# A nanobody meets a DUF3263 protein, swap by swap

A tryptophan near the beginning of the target chain touches all three binding loops (CDR1, CDR2 and CDR3) of the nanobody examined here. The target is a DUF3263 domain-containing protein from Actinomycetes. All structures and binding effects below are computed, not measured.

Target: MTWLNPISIERLIDFAAAHPGPVVGAVDEAVRKDFGISPARYLQLLNRAIETPEALEHDPQTTYRLRRINEQRARTREARLGHL

Starting nanobody: ELQLVESGGGLVQAGGSLTVSCAASGFYFELYLMGWSRQAPGKERELVAGISINGKTKYADTVKGRFTISRDNAKNTLYLQMNSLKPEDTAMYYCARIRGPGGSGTFTPDYWGQGTQVTVSG

Predicted complex (target, then binder):
Amino acid sequence: MTWLNPISIERLIDFAAAHPGPVVGAVDEAVRKDFGISPARYLQLLNRAIETPEALEHDPQTTYRLRRINEQRARTREARLGHL
Amino acid sequence: ELQLVESGGGLVQAGGSLTVSCAASGFYFELYLMGWSRQAPGKERELVAGISINGKTKYADTVKGRFTISRDNAKNTLYLQMNSLKPEDTAMYYCARIRGPGGSGTFTPDYWGQGTQVTVSG
């Protein structure tokens, strides 16, 4: 069976590596064109994809960088909630 | 922790219908292409149906028009509706997780369940 350009863990990681920073403006448009999904859906899938062994096998440098970013966001969110 | 558990197999008359199901756990089901493979005695395992992350489907020529693959990401469940069954469809049916492509669009199953037997008698 042959698939024409399906969404995959590898494609999600490659897109993130090519488009560092927030998904706004031109990157928002690129997500919609390249994947046919919303930026919110892309980020949801990406945040799950970086936790897989497939992501580490494919691009360990990008995967570790994205994991660190998510870890720092979680710490910032916990600190913000805890100050209340 | 990763599990694919097939169910719904059984004995059915030629021309009949049957639906098999696969319950997935231990991984993010929605991130993977999924498929059904089958293996008849003395034959190689073959992928007969596949479904992408966004619901696009593909079928082997031997089952096209008779089989329908579907997925429910909210329930982590994969389905295969088999209609107009023939004795040659007799096989062990395996839920398959399909690893993403190496650039050419070729996908290889990397994990299978234990299978569910489908037996079609004439």

Numbering is sequential along each chain and follows no antibody scheme. Each round alters the running best, initially the starting nanobody, so every swapped residue is the binder's.

## Round 1

The first swap is leucine 31 to arginine, in CDR1. The leucine nestles among the target's Ile9, Leu45, Arg48 and Ala49. This is predicted to impair binding severely. No reliable pose emerges, probably because this largely oily patch cannot accommodate a charge.

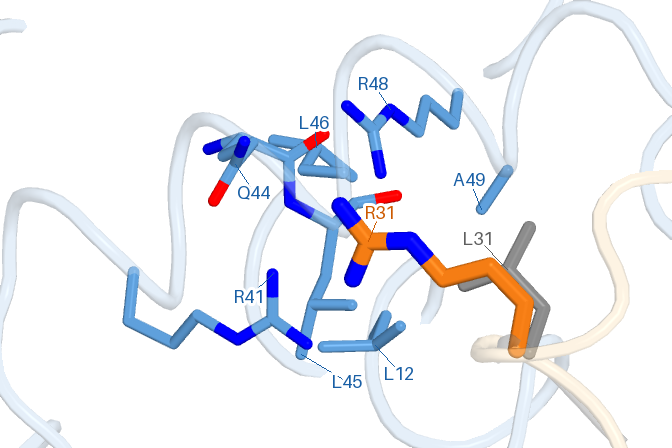
Leucine 31 (gray) to arginine (orange), overlaid on the earlier pose, with target Leu45, Arg48 and Ala49 in blue. Only one of the repeated predictions is pictured each time, with dashes for its possible hydrogen bonds; the discussion ignores those that don't recur across predictions.

## Round 2

In CDR3, phenylalanine 107 to methionine replaces a ring resting on target Trp3 and Pro6. Predicted binding hardly changes, and the starting design stays. Methionine keeps only the Pro6 contact, suggesting the ring is dispensable.

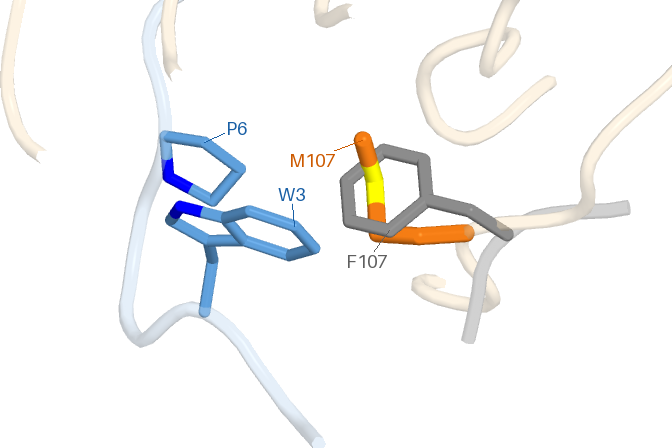
Phenylalanine 107 to methionine, beside target Trp3 and Pro6.

## Round 3

This round combines glutamate 30 to proline, leucine 31 to lysine, tyrosine 32 to arginine and, in CDR2, isoleucine 53 to leucine. The glutamate forms salt bridges with target Arg41 and Arg48, and Leu31 occupies its oily patch. The tyrosine touches target Ile9 and hydrogen-bonds to Glu54, while the isoleucine meets target Ile7.

The variant comes out far behind in the prediction, without a convincing pose. Charge at position 31 may again contribute, but the effects cannot be separated.

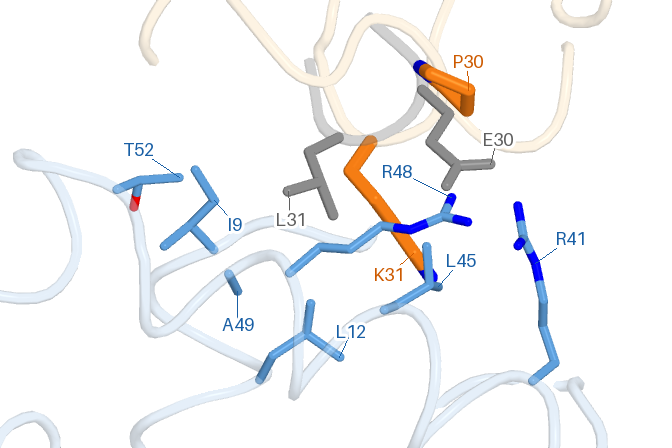
Leucine 31 to lysine and glutamate 30 to proline, overlaid on the earlier pose near target Arg41, Leu45 and Arg48.

## Round 4

Glycine 100 to leucine adds a side chain where CDR3 grazes target Ser8 and Glu10. The swap is predicted to improve binding and joins the running best. Leucine leans on target Pro6, plausibly burying more nonpolar surface, while the binder's Arg99 shifts its salt bridge from target Glu57 to Glu54.

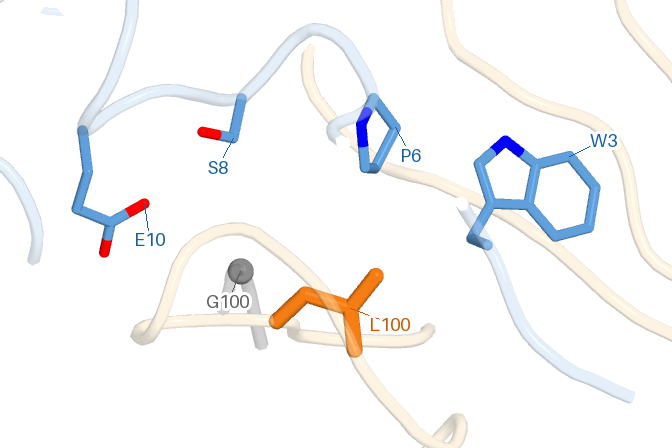
Glycine 100 to leucine, with target Pro6, Ser8 and Glu10.

## Round 5

Threonine 57 to proline, in CDR2, accompanies phenylalanine 107 to tyrosine. The threonine brushes target Trp3, and the phenylalanine now lies against Met1 and Trp3. The prediction is about level, so neither is kept. Both replacements make the same contacts as before.

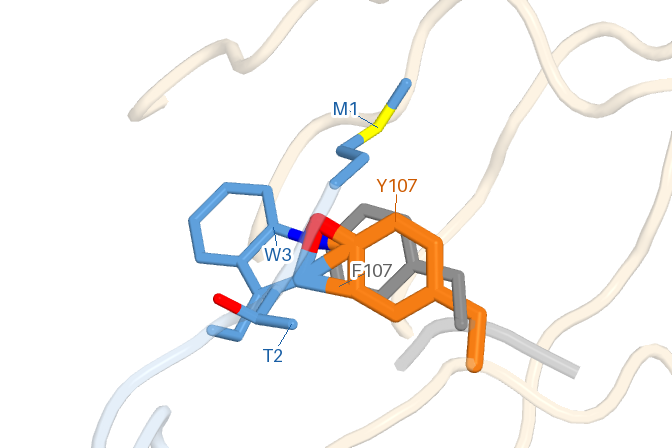
Phenylalanine 107 to tyrosine, near target Met1 and Trp3.

## Round 6

The swaps are glutamate 30 to lysine, serine 52 to aspartate, tyrosine 59 to arginine and glycine 103 to leucine. The glutamate pairs with target Arg41 and Arg48. In CDR2, the serine contacts target Trp3 and the tyrosine skims Met1, while the CDR3 glycine grazes target Asn5 and Pro6.

Together they are expected to hurt badly. The pose becomes uncertain, though repulsion between the lysine and the target's arginines is one plausible factor.

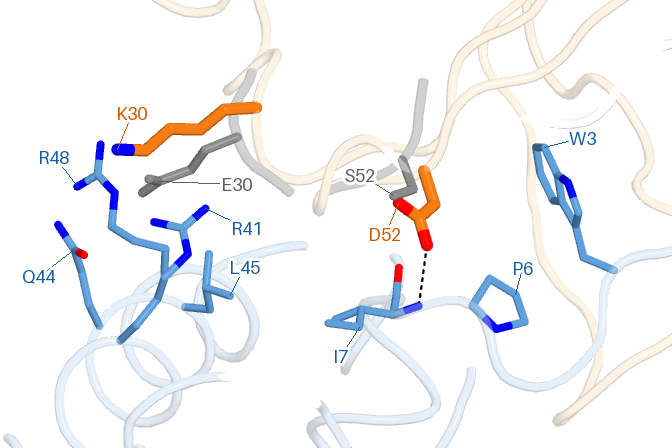
Glutamate 30 to lysine and serine 52 to aspartate, with target Trp3, Arg41 and Arg48.

## Round 7

Leucine 31 to isoleucine reshapes the side chain facing target Ile9, Leu45, Arg48 and Ala49. This variant is predicted to bind more weakly. The Ala49 contact disappears, and the binder's Lys58 loses its packing against target Thr2. Since both isomers are oily, shape seems to matter too.

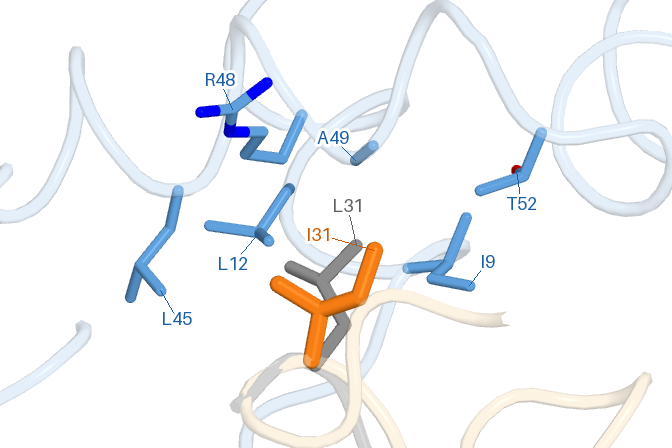
Leucine 31 to isoleucine, among target Ile9, Leu45, Arg48 and Ala49.

## Round 8

Tyrosine 28 to arginine replaces a CDR1 ring lying against target Arg48. The swap is predicted to impair binding sharply. Arginine only skims target Arg48, Glu51 and Thr52, and the binder's Glu30 loses its bridge to target Arg41 and its packing against Leu45 and Arg48. Trading a flat ring for a like charge probably unsettles the loop.

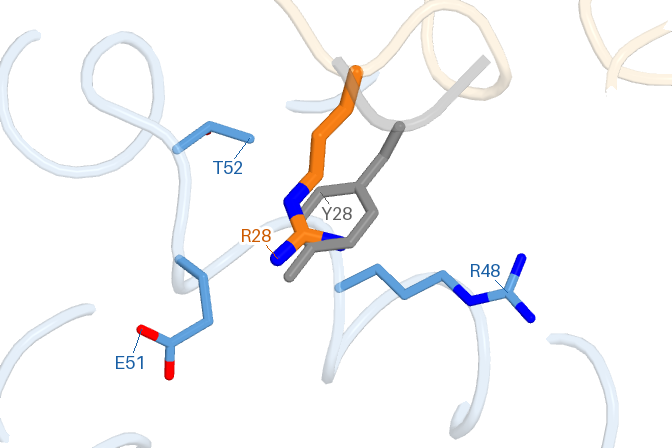
Tyrosine 28 to arginine, beside target Arg48, Glu51 and Thr52.

## Round 9

Glycine 105 to leucine alters a CDR3 residue whose backbone hydrogen-bonds to that of target Trp3. It comes out behind in the prediction. Leucine merely brushes the target from Thr2 to Pro6, and the hydrogen bond is gone, as is Arg99's bridge to target Glu54. Glycine may be what lets the backbones approach.

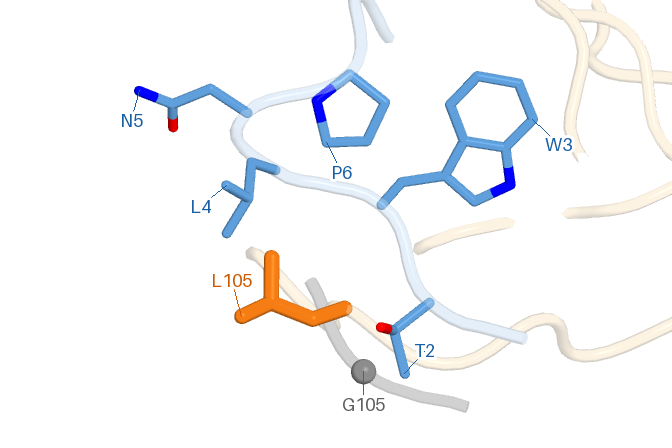
Glycine 105 to leucine, along target Thr2 through Pro6.

## Round 10

Lysine 58 to isoleucine, in CDR2, is paired with phenylalanine 107 to tyrosine. Both original residues touch target Met1 and Trp3, and the lysine also reaches Thr2. Little change in binding is expected, and the running best stands.

Isoleucine covers the same residues, hinting that packing matters more than charge here, while tyrosine keeps only Trp3. The binder's Lys56 and Ile98 gain contact with target Trp3, and its Arg99 switches back to target Glu57.

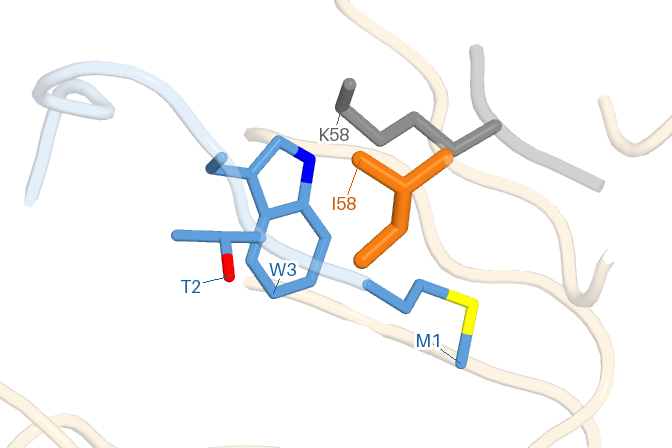
Lysine 58 to isoleucine, with target Met1, Thr2 and Trp3.

## Round 11

Isoleucine 53 to valine, leucine 100 to valine, proline 101 to serine and phenylalanine 107 to valine arrive together. On the target, the isoleucine touches Ile7 and Leu45, the leucine Pro6, and the phenylalanine Met1 and Trp3. The proline grazes Glu10.

The variant is predicted to bind more tightly and becomes the running best. The valines keep those contacts except Met1, serine finds no lasting partner, and Arg99 loses target Glu54. Smaller side chains may fit more comfortably, but the contacts do not explain the gain.

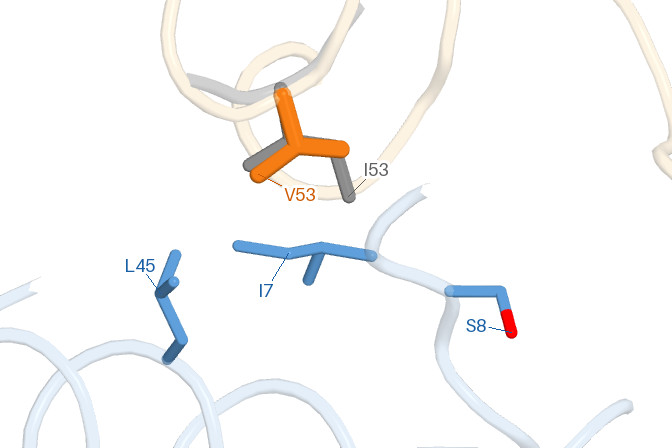
Isoleucine 53 to valine, near target Ile7 and Leu45.

## Round 12

Serine 101 to proline restores an earlier residue, alongside valine 107 to glycine. The serine has no stable contact, whereas the valine rests on target Trp3. This pair comes out ahead in the prediction and is carried forward.

Neither new residue holds the target, and Glu30 loses its packing against target Arg48. However, the binder's Val100 now reaches target Trp3, perhaps because CDR3 has room to settle differently.

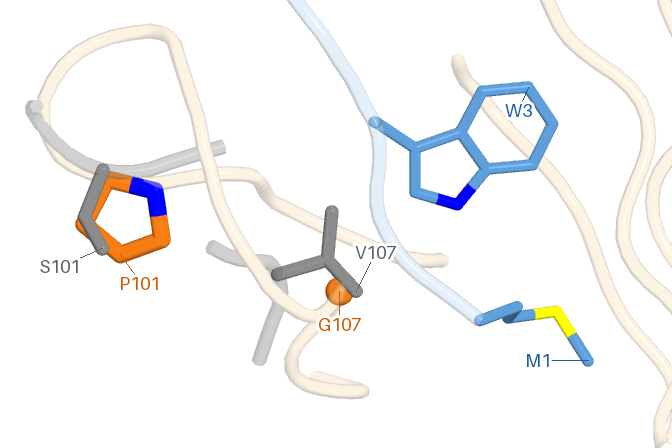
Valine 107 to glycine and serine 101 to proline, with target Met1 and Trp3.

## Round 13

Next come arginine 99 to phenylalanine and glycine 107 to arginine. Arg99 now forms a salt bridge with target Glu10, while the glycine has no regular partner. The swaps are expected to hurt greatly.

Neither replacement engages the target. The bridge vanishes, along with Val100's contact with target Trp3 and Gly103's backbone bond to target Asn5, suggesting a wider disturbance of CDR3.

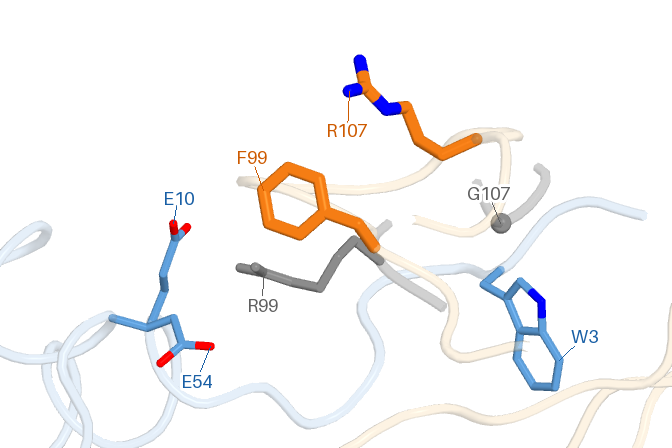
Arginine 99 to phenylalanine and glycine 107 to arginine, with target Trp3, Glu10 and Glu54.

## Round 14

Leucine 31 to asparagine comes with glycine 50 to asparagine, in CDR2. The leucine fills its oily patch, and the glycine lightly touches target Met1 and Trp3. The result is predicted to bind far more weakly.

Asn31 trades the packing for a hydrogen bond to the backbone of target Leu45, while Asn50 presses against target Met1 and Trp3. Lost nonpolar contact is a likely cause, though Asn50 may contribute.

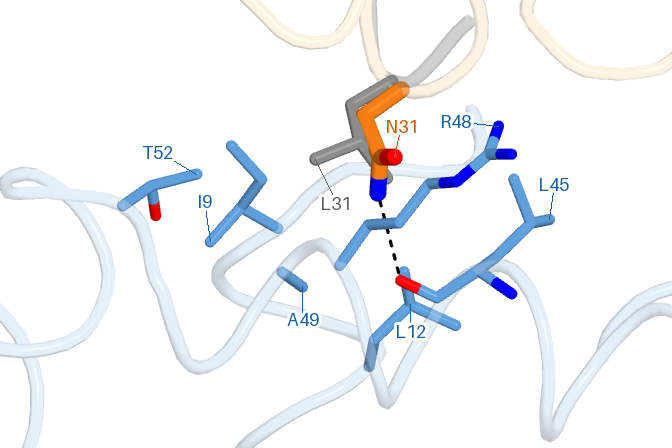
Leucine 31 to asparagine, among target Ile9, Leu45 and Ala49.

## Round 15

CDR3 receives glycine 103 to serine and proline 109 to glutamate. The glycine bonds backbone to backbone with target Asn5, and the proline has no persistent contact. The prediction is roughly a tie, leaving the running best in place. Serine preserves the bond, which needs no particular side chain atoms.

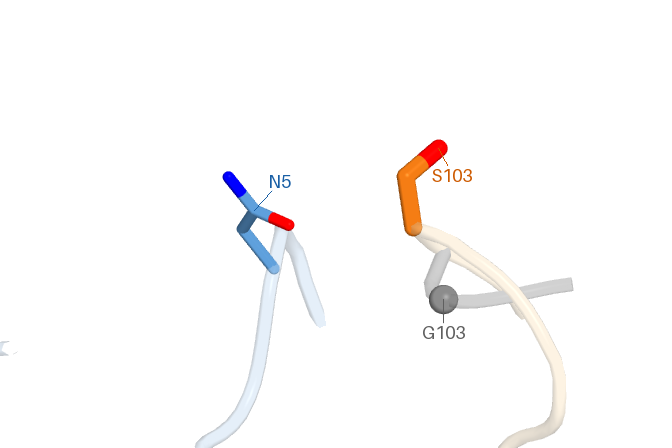
Glycine 103 to serine, beside target Asn5.

## Round 16

Leucine 33 to proline, in CDR1, joins threonine 106 to serine, in CDR3. The leucine sits against target Trp3 and Pro6, and the threonine skims Met1 and Thr2. The pair comes out far behind in the prediction.

Serine keeps its light touch, but proline loses the leucine's contacts, and the binder's Ser104 parts from target Leu4. Lost packing or proline's constrained backbone could be responsible.

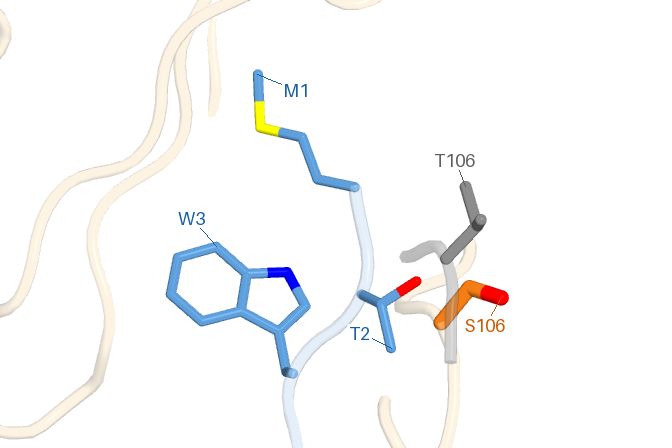
Threonine 106 to serine, near target Met1, Thr2 and Trp3.

## Round 17

The swaps are tyrosine 28 to glutamate, leucine 33 to glycine, glycine 50 to serine and valine 53 to isoleucine. On the target, the tyrosine covers Arg48, Glu51 and Thr52, the leucine Trp3 and Pro6, and the valine Ile7 and Leu45. The glycine brushes Met1 and Trp3.

The combination is predicted to impair binding heavily. No dependable pose remains, possibly because CDR1 gives up so much packing surface.

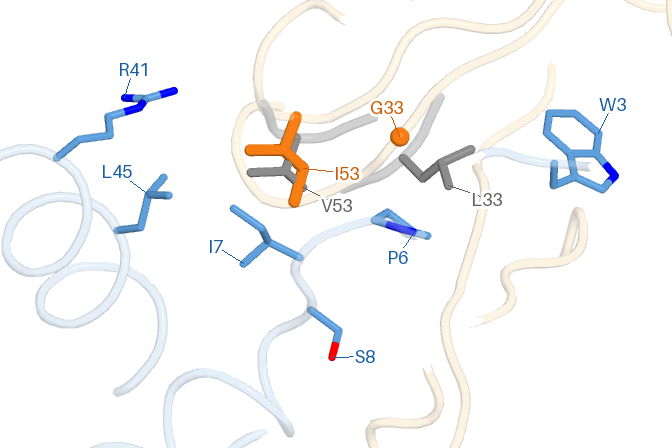
Valine 53 to isoleucine and leucine 33 to glycine, with target Trp3, Pro6, Ile7 and Leu45.

## The best design

The round 12 variant ranks highest, far ahead of the start and with a confidently predicted interface. Its net swaps are isoleucine 53 to valine, glycine 100 to valine and phenylalanine 107 to glycine.

Final nanobody: ELQLVESGGGLVQAGGSLTVSCAASGFYFELYLMGWSRQAPGKERELVAGISVNGKTKYADTVKGRFTISRDNAKNTLYLQMNSLKPEDTAMYYCARIRVPGGSGTGTPDYWGQGTQVTVSG

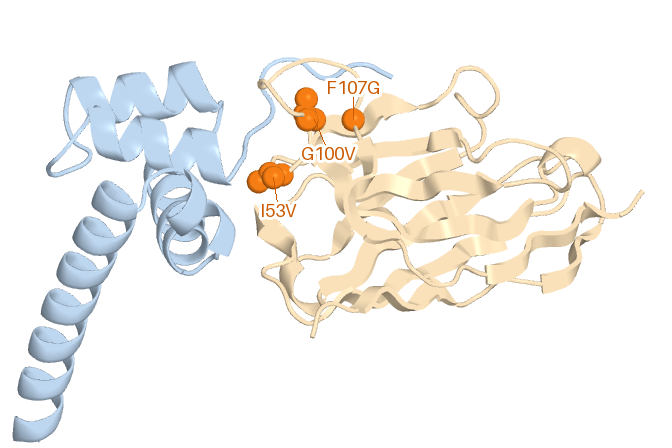
The final complex, with the target pale blue, the binder pale orange and side chains that differ from the start as orange spheres.

## What this target wants

Against the target's helices, the predictions favor leucine at binder position 31, among target Ile9, Leu45 and Ala49, and tyrosine at 28, against target Arg48. The best design also matches charges, pairing its Glu30 with target Arg41 and Arg48, Arg97 with target Glu54, and Arg99 with target Glu10, although none is tested alone.

Around target Trp3, Pro6 and Ile7, they favor modest nonpolar side chains: the binder's Leu33, Val53 and Val100, judged mostly from combined swaps. Gly105 lets the backbones pair in the models, and position 107 needs no ring.

The predictions argue against charged or polar residues at 31, or even isoleucine there, and against arginine at 28 and bulk at 105. More tentatively, they discourage giving up Leu33 or the charges at 30 and 99.